# Designing a nanobody against a leukocyte cysteine proteinase inhibitor 1-like protein

The target is leukocyte cysteine proteinase inhibitor 1-like, from Hemitrygon akajei: MEANRTPIWSDPKEADASVQMIADKVRDVVEKMIRATVAIYRANIYRKQDHPDMTGTMYLIKVDIGVPTNYLHMEVYVPHDSESSESILLSVVENYKSKDTLDSLV

The starting nanobody, numbered sequentially along the chain: QVQLVESGGGLVQAGGSLRLSCAASGNIFSSYNIGWYRQTPGSQRELVATILIDLRRNAGNTNYVDSVKGRFTISGDNAKNTVYLQMSSLKPEDTAVYYCNLFQYSGGYGSYDYYWGQGTQVTVSS

Predicted complex (target, then binder):
């Protein structure tokens, strides 16, 4: 068995159209999980990583839903072998503020 | 920490069925994702199905890759912290080692928390 490899999240970057598209693909699931329909749904900051043991890219995305005390942090998996560019919501956590970071280990 | 134990693999003829189990124990959060992945020699693990669970909101979501839609069903028993993969209409192409994975994100603190099981072999003969 290979030694454990710890993947490293990228530095945070402002979301662009491609990251917004990834977030959009999971919007219905996000609304289901938070039990709310949102009028604003804007990817703000993201990080990504390619995991050495997986065939896809992990995205950590901060999403503005128009409530100053309720930003979402979500992790989305995008398999490399999907022609449809599937996006799979792995987690969503609410109640972050605009200034909360995506990457604190401490 | 979290421990994952897979079971239910084996040898089955094409067209047959198997039910895999992934039992999770340890420090499991109220919101988590369990996925089934499979691997053949020389390849990276690839996704098969996932279930996202939020116990506080009593919410959940399942997702499947196209190659298993309509044949595989992922389900959970929250009281037992166990996730099942019911596999039906098995094909030789489904032959692989199947691993369960648990992901849980602590929010705001960003730690990378994947836990893998040991894997269970599924072999589908033609």
């Amino acid at each position: 068995m290979e030694a454990n490899r710890t993947p490293i999240w990228s530095d945070p970057k402002e979301a662009d159209a491609s990251v917004q598209m990834i977030a959009d693909k999971v919007r219905d699931v996000v609304e289901k999980m938070i039990r709310a329909t949102v009028a604003i749904y804007r990817a703000n900051i993201y990080r990504k990583q390619d995991h050495p043991d997986m065939t896809g890219t992990m995205y950590l995305i901060k999403v503005d839903i128009g409530v100053p005390t309720n930003y979402l942090h979500m992790e989305v998996y995008v398999p490399h072998d999907s022609e449809s560019s599937e996006s799979i919501l792995l987690s969503v956590v609410e109640n972050y503020k605009s200034k909360d970071t995506l990457d604190s280990l401490v | 920490q979290v421990q994952l134990v897979e079971s239910g693999g084996g040898l089955v003829q094409a067209g047959g069925s198997l039910r895999l189990s992934c039992a999770a124990s340890g420090n499991i959060f109220s919101s988590y994702n369990i996925g089934w992945y499979r691997q053949t020699p020389g390849s990276q693990r690839e996704l098969v199905a996932t279930i996202l669970i939020d116990l506080r909101r009593n919410a959940g979501n399942t997702n499947y890759v196209d190659s298993v839609k309509g044949r595989f069903t992922i389900s959970g028993d929250n009281a037992k912290n166990t996730v099942y993969l019911q596999m039906s209409s098995l094909k030789p192409e489904d032959t692989a080692v199947y691993y369960c994975n648990l992901f849980q994100y602590s929010g705001g603190y960003g730690s990378y928390d994947y836990y893998w099981g040991q894997g269970t072999q599924v072999t589908v003969s033609s």

All structures and binding effects here are computed predictions, not experimental measurements.

## Round 1

Changing Thr50 to Phe, Tyr109 to Gln and Gly110 to Ile is predicted to weaken binding sharply. Originally, CDR2's Thr50 only grazes target Ile88, while CDR3's Tyr109 and Gly110 brush target Asp103, Leu105 and Trp9. The variant has no reliable pose. Added bulk at 50 or 110 may be responsible, though neither is tested alone.

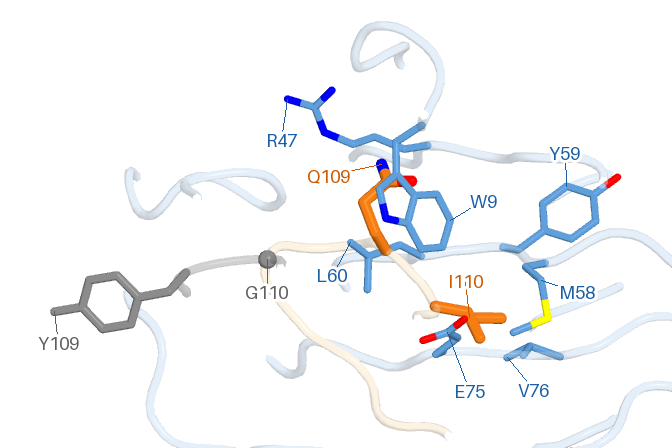
Gly110 to Ile and Tyr109 to Gln, overlaid on the earlier pose near target Trp9, Arg47 and Leu60, with old side chains gray, new ones orange and target residues blue. Each close-up shows one of several predicted models, with close polar atoms joined by dashes; the text counts only contacts that most of the models share.

## Round 2

Arg57 to Asn, Tyr105 to Val and Tyr114 to Leu together score below the starting design. CDR2's Arg57 forms a salt bridge with target Glu94, which neutral Asn cannot replace. The two CDR3 tyrosines rest against target Leu60 and His51, respectively. With no dependable model of the new complex, the lost charge is only one possible cause.

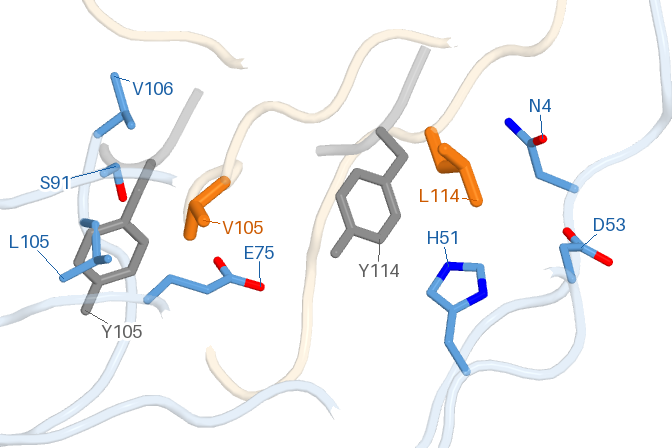
Tyr105 to Val and Tyr114 to Leu, with target His51, Glu75 and Leu105.

## Round 3

The combination of Ala59 to Gly, Gly108 to Val and Tyr114 to Leu is predicted to be strongly deleterious. Gly lacks the methyl group that CDR2's Ala59 sets against target Met33. Gly108 has no lasting contact, but Val could restrict CDR3's backbone, and Leu114 removes the ring beside target His51. The variant's placement is too uncertain to separate these effects.

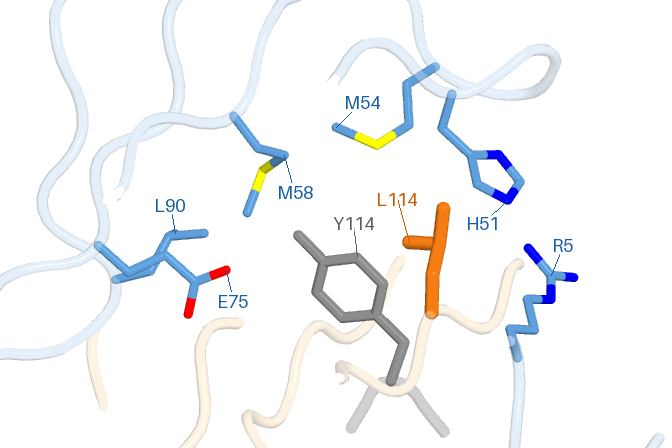
Tyr114 to Leu, with target Arg5, His51 and Met54.

## Round 4

Ser31 to Gln, in CDR1, is predicted to strengthen binding and gives a new running best. Ser hardly reaches target Val92, whereas Gln hydrogen-bonds to its backbone and lies against target Ser91. The longer polar side chain probably bridges a gap to this strand. Elsewhere, binder Tyr114 and Trp116 gain hydrogen bonds to target Asp53, while binder Gln44 loses its bond to target Pro52.

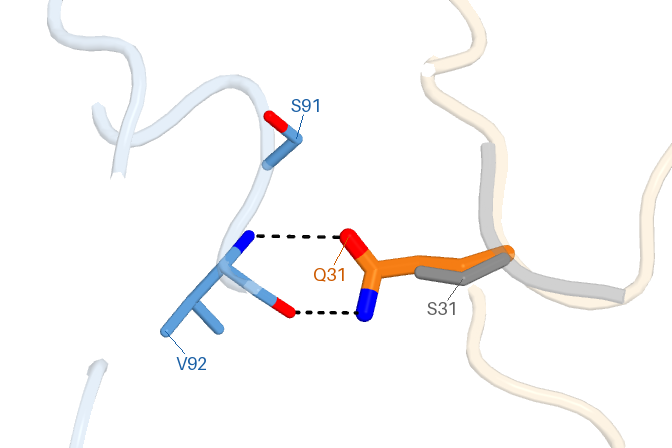
Ser31 to Gln, beside target Ser91 and Val92.

## Round 5

With Leu52 to Lys, Ser106 to Gly and Gly110 to Asn, the design scores far below the running best and cannot be placed reliably. CDR2's Leu52 sits among target Met33, Leu89 and Leu90, while the two CDR3 residues contribute little contact. Putting a charge into that hydrophobic patch is a plausible, though unisolated, cause.

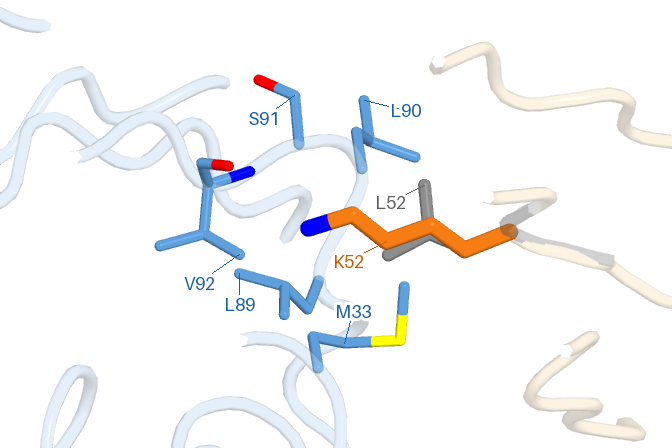
Leu52 to Lys, overlaid on the earlier pose among target Met33, Leu89 and Leu90.

## Round 6

Tyr114 to Asn is predicted to be neutral, so the running best stays. The tyrosine hydrogen-bonds to target His51 and Asp53 and leans on Pro52, while Asn holds no consistent contact. Those interactions appear dispensable in this design.

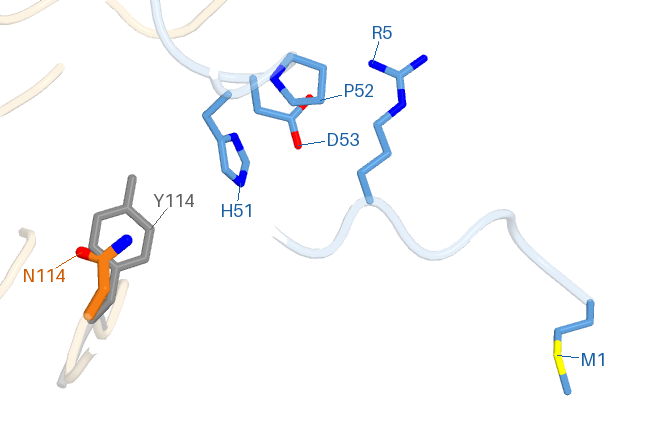
Tyr114 to Asn, near target His51, Pro52 and Asp53.

## Round 7

Arg57 to Lys, Asn58 to Asp and Ser106 to Arg are jointly predicted to be beneficial, and all are carried forward. Lys57 keeps the salt bridge to target Glu94 and the hydrogen bond to the backbone of target Ile34. Asp58 retains a backbone hydrogen bond to target Arg35, whose positive charge may suit it. Arg106 just reaches target Asn4, where Ser made no stable contact. These small differences do not clearly explain the gain.

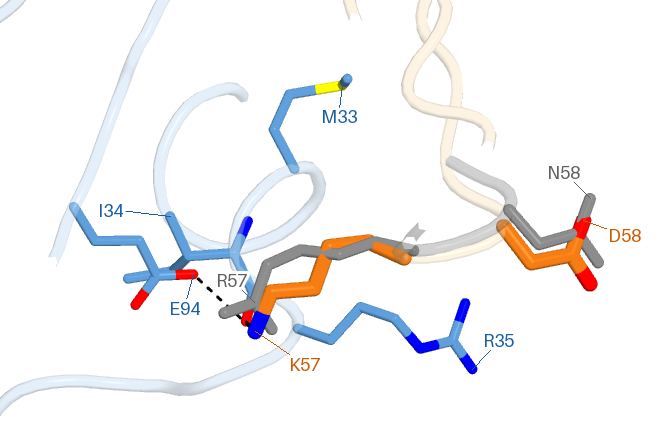
Arg57 to Lys and Asn58 to Asp, with target Ile34, Arg35 and Glu94.

## Round 8

Tyr114 to His scores below the running best. Here the tyrosine lies against target Arg5, His51, Pro52 and Asp53, hydrogen-bonding to the last, while His merely skims target Asn4 and Arg5. Lost contact is an incomplete explanation, since Asn shed similar contacts without penalty in round 6, albeit in an earlier design.

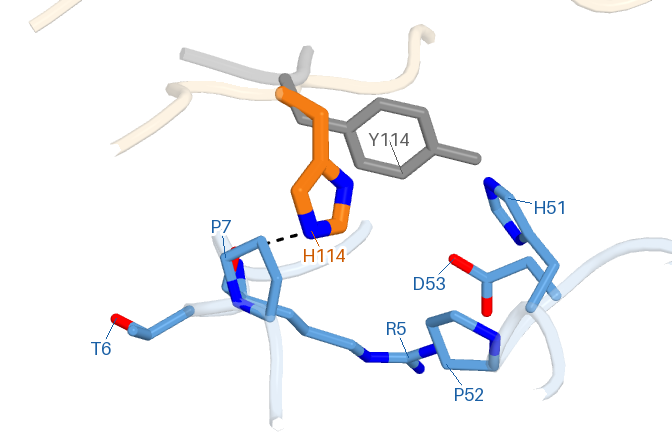
Tyr114 to His, with target Arg5, His51, Pro52 and Asp53.

## Round 9

A large loss of binding is predicted for Asn33 to Asp, Ile53 to Val and Arg106 to Ile. CDR1's Asn33 rests on target Leu90, a neighbor poorly suited to a charge. Binder Ile53 and Arg106 make only glancing contact with target Met33 and Asn4. That makes Asp33 a suspect, but no trustworthy pose is available to check.

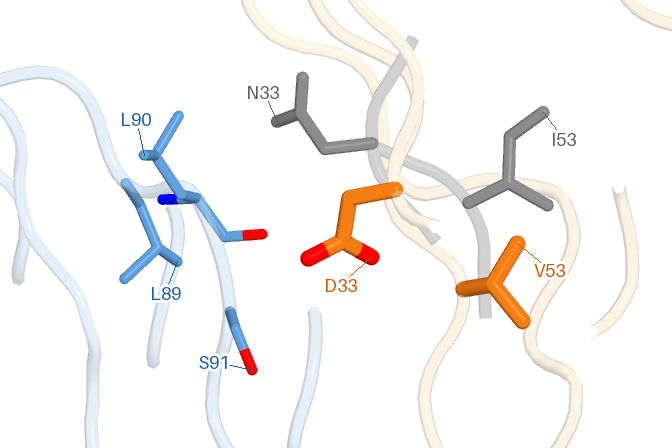
Asn33 to Asp and Ile53 to Val, near target Leu89, Leu90 and Ser91.

## Round 10

Asn33 to Phe, Tyr105 to Leu and Arg106 to Leu also score far below the running best, with no settled pose. Phe may be too large for Asn33's place against target Leu90. Leu105 gives up the ring that meets target Glu75 and Val93, and Leu106 replaces a lightly engaged charge. Any of these could contribute.

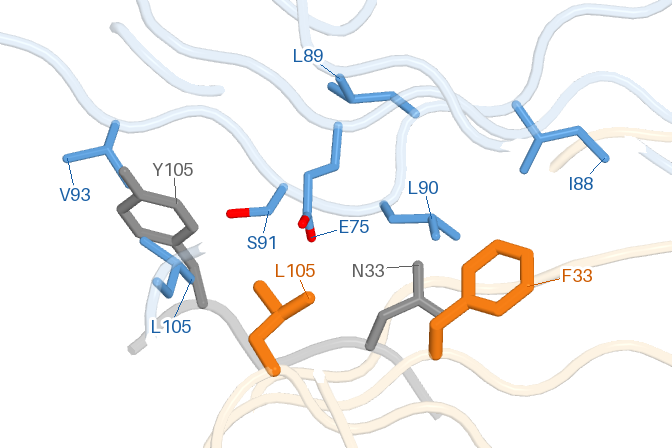
Tyr105 to Leu and Asn33 to Phe, with target Glu75, Leu90 and Val93.

## Round 11

Leu52 to Met, Tyr109 to Lys and Tyr112 to Ser are predicted to weaken binding. Met52 covers the same target residues as Leu: Met33, Leu89, Leu90 and Ser91. In CDR3, Lys109 loosens the contact with target Asp103, and Ser112 loses the tyrosine's packing on target Trp9 and hydrogen bond to Gln49. The cost may lie in these unreplaced CDR3 contacts.

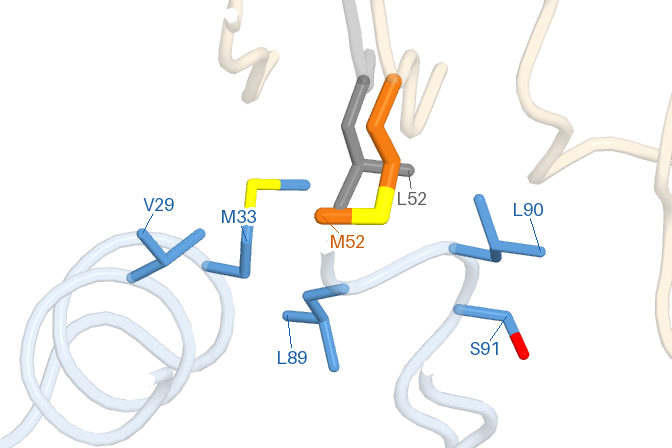
Leu52 to Met, among target Met33, Leu89, Leu90 and Ser91.

## Round 12

Phe103 to Gly, Tyr112 to Ser and Tyr114 to His score above the running best and are adopted. The pose shifts. Binder position 103 gives up its packing on target Glu75 and Leu90, while Ser112 and His114 leave the tyrosines' former partners and both hydrogen-bond to Glu75. Binder Asn33 also gains a bond to the backbone of target Leu90.

His114 was unfavorable alone, and Ser112 appeared in a lower-scoring set. Removing the Phe ring may let these polar groups reach the carboxylate, although Gly103 is never tested separately.

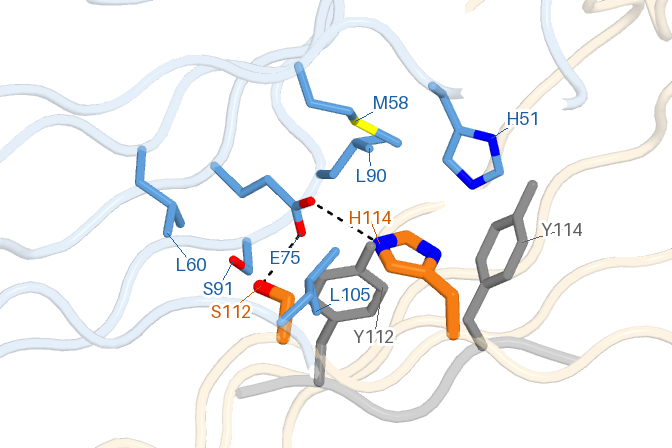
Tyr114 to His and Tyr112 to Ser, with target Leu60, Glu75 and Leu105.

## Round 13

Asp58 to Glu leaves predicted binding essentially unchanged and is not kept. Both residues hydrogen-bond to target Arg35 through their own backbone, which probably explains why the extra side-chain length matters little.

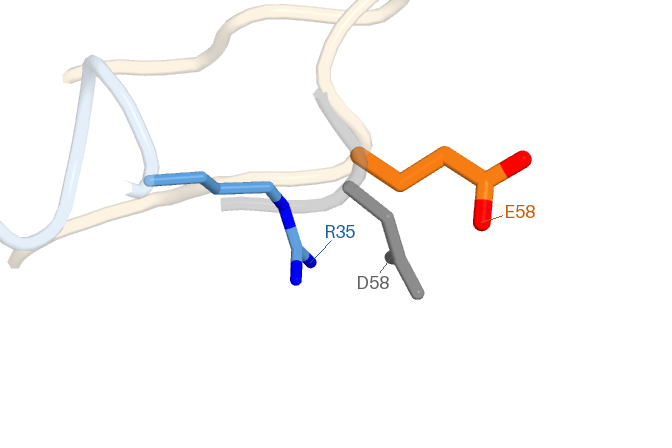
Asp58 to Glu, beside target Arg35.

## Round 14

Together, Leu52 to Phe, Asp54 to Ser and Ala59 to Val are predicted to be highly deleterious. Phe52 keeps target Met33 and Ser91 but trades Leu89 and Leu90 for Val92. Val59 adds contact with target Lys32, and position 54 still only brushes target Met33. Binder Gln31 and Asn33 lose their hydrogen bonds to the target backbone, suggesting that extra bulk in CDR2 disturbs CDR1's fit.

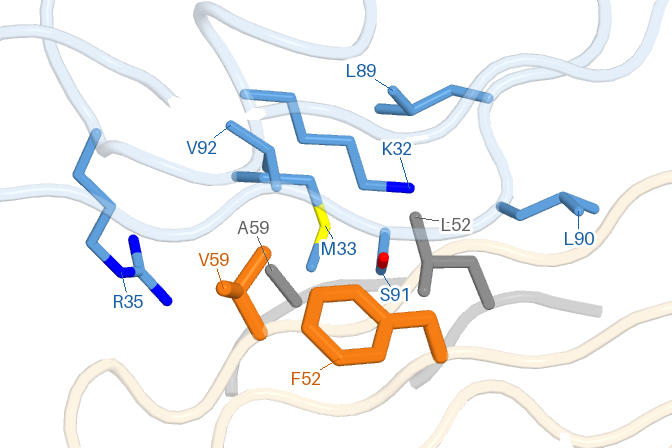
Leu52 to Phe and Ala59 to Val, with target Lys32, Met33, Leu90 and Val92.

## Round 15

Tyr109 to Ser with Ser111 to Leu is predicted to strengthen binding, and the pair joins the running best. Position 109 loses only a faint contact with target Asp103. Leu111 gives up serine's hydrogen bonds to the backbone of target Ser104 and Leu105, and nestles against target Trp9, Arg47, Leu60 and Asp103. Binder Tyr105 and Gly108 gain hydrogen bonds to the backbone of target Leu102 and Asp103, respectively. Hydrophobic burial probably helps, though the two substitutions share the credit.

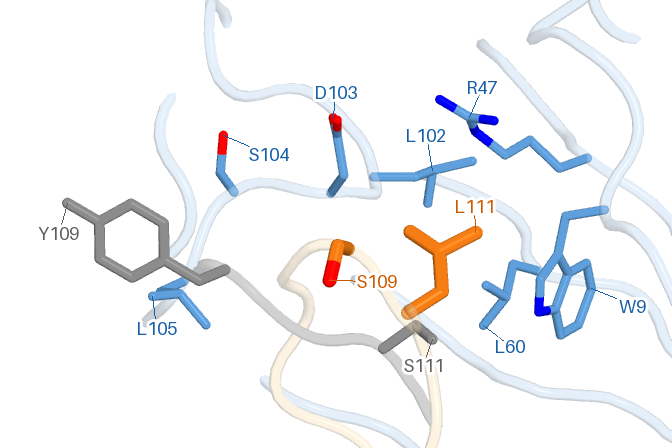
Ser111 to Leu and Tyr109 to Ser, with target Trp9, Arg47, Leu60 and Asp103.

## Round 16

Leu52 to Ile, Tyr105 to Phe and Gly110 to Asp score far below the running best, and no convincing pose emerges. Phe lacks the hydroxyl available to Tyr105, which hydrogen-bonds to target His73 and the Leu102 backbone. Ile52 branches differently against target Met33, Leu89 and Leu90, and Asp110 adds charge and stiffness near target Trp9. Their individual effects remain unresolved.

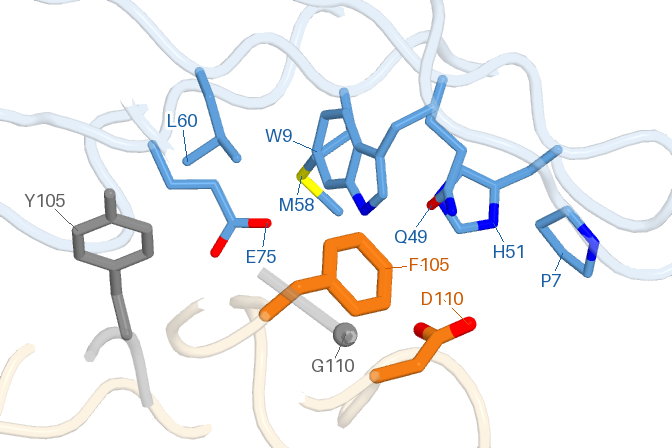
Tyr105 to Phe and Gly110 to Asp, overlaid on the earlier pose near target Trp9, Leu60 and Glu75.

## What the predictions favor

The best design comes from round 15 and carries the substitutions from rounds 4, 7, 12 and 15. It scores far above the start, with a confidently predicted interface.

Its sequence is: QVQLVESGGGLVQAGGSLRLSCAASGNIFSQYNIGWYRQTPGSQRELVATILIDLRKDAGNTNYVDSVKGRFTISGDNAKNTVYLQMSSLKPEDTAVYYCNLGQYRGGSGLSDHYWGQGTQVTVSS

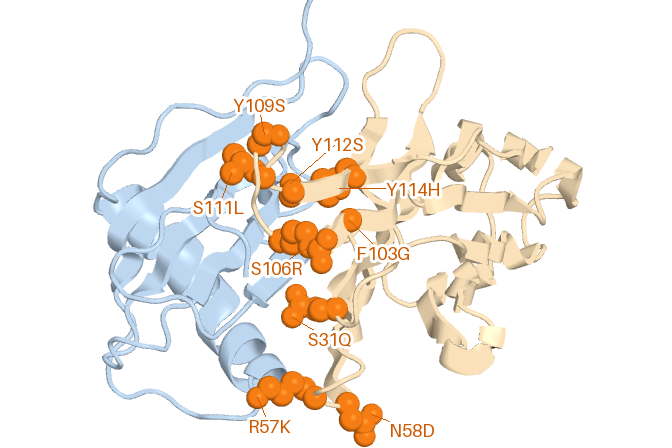
The whole final complex, with the target pale blue, the binder pale orange and side chains that differ from the start as orange spheres.

In CDR1, the predictions favor polar residues that reach the target's strand backbone: Gln31 for Val92 and Asn33 for Leu90. Gln31 is the only gain traced to a single substitution. In CDR2, they favor Leu52 and a small Ala59 around target Met33, a positive residue at 57 for target Glu94, and either Asp or Glu at 58.

In CDR3, they favor Tyr105 against target Leu60, His73, Val93 and Tyr96, and hydrophobic Leu111 beside target Trp9. Target Glu75 is served by the hydrogen-bond donors Ser112 and His114, combined with Gly103. The unchanged framework also contributes, with Tyr37, Gln44, Arg45 and Trp116 meeting the target's Pro52 to Thr55 loop, and Leu47 lying on target Tyr77 and Ile88.

The predictions argue against charge or aromatic bulk at binder positions 33 and 52, replacing Tyr105 or Gly110, and introducing His114 alone. Apart from the last, these warnings come from grouped substitutions and remain tentative for any single position.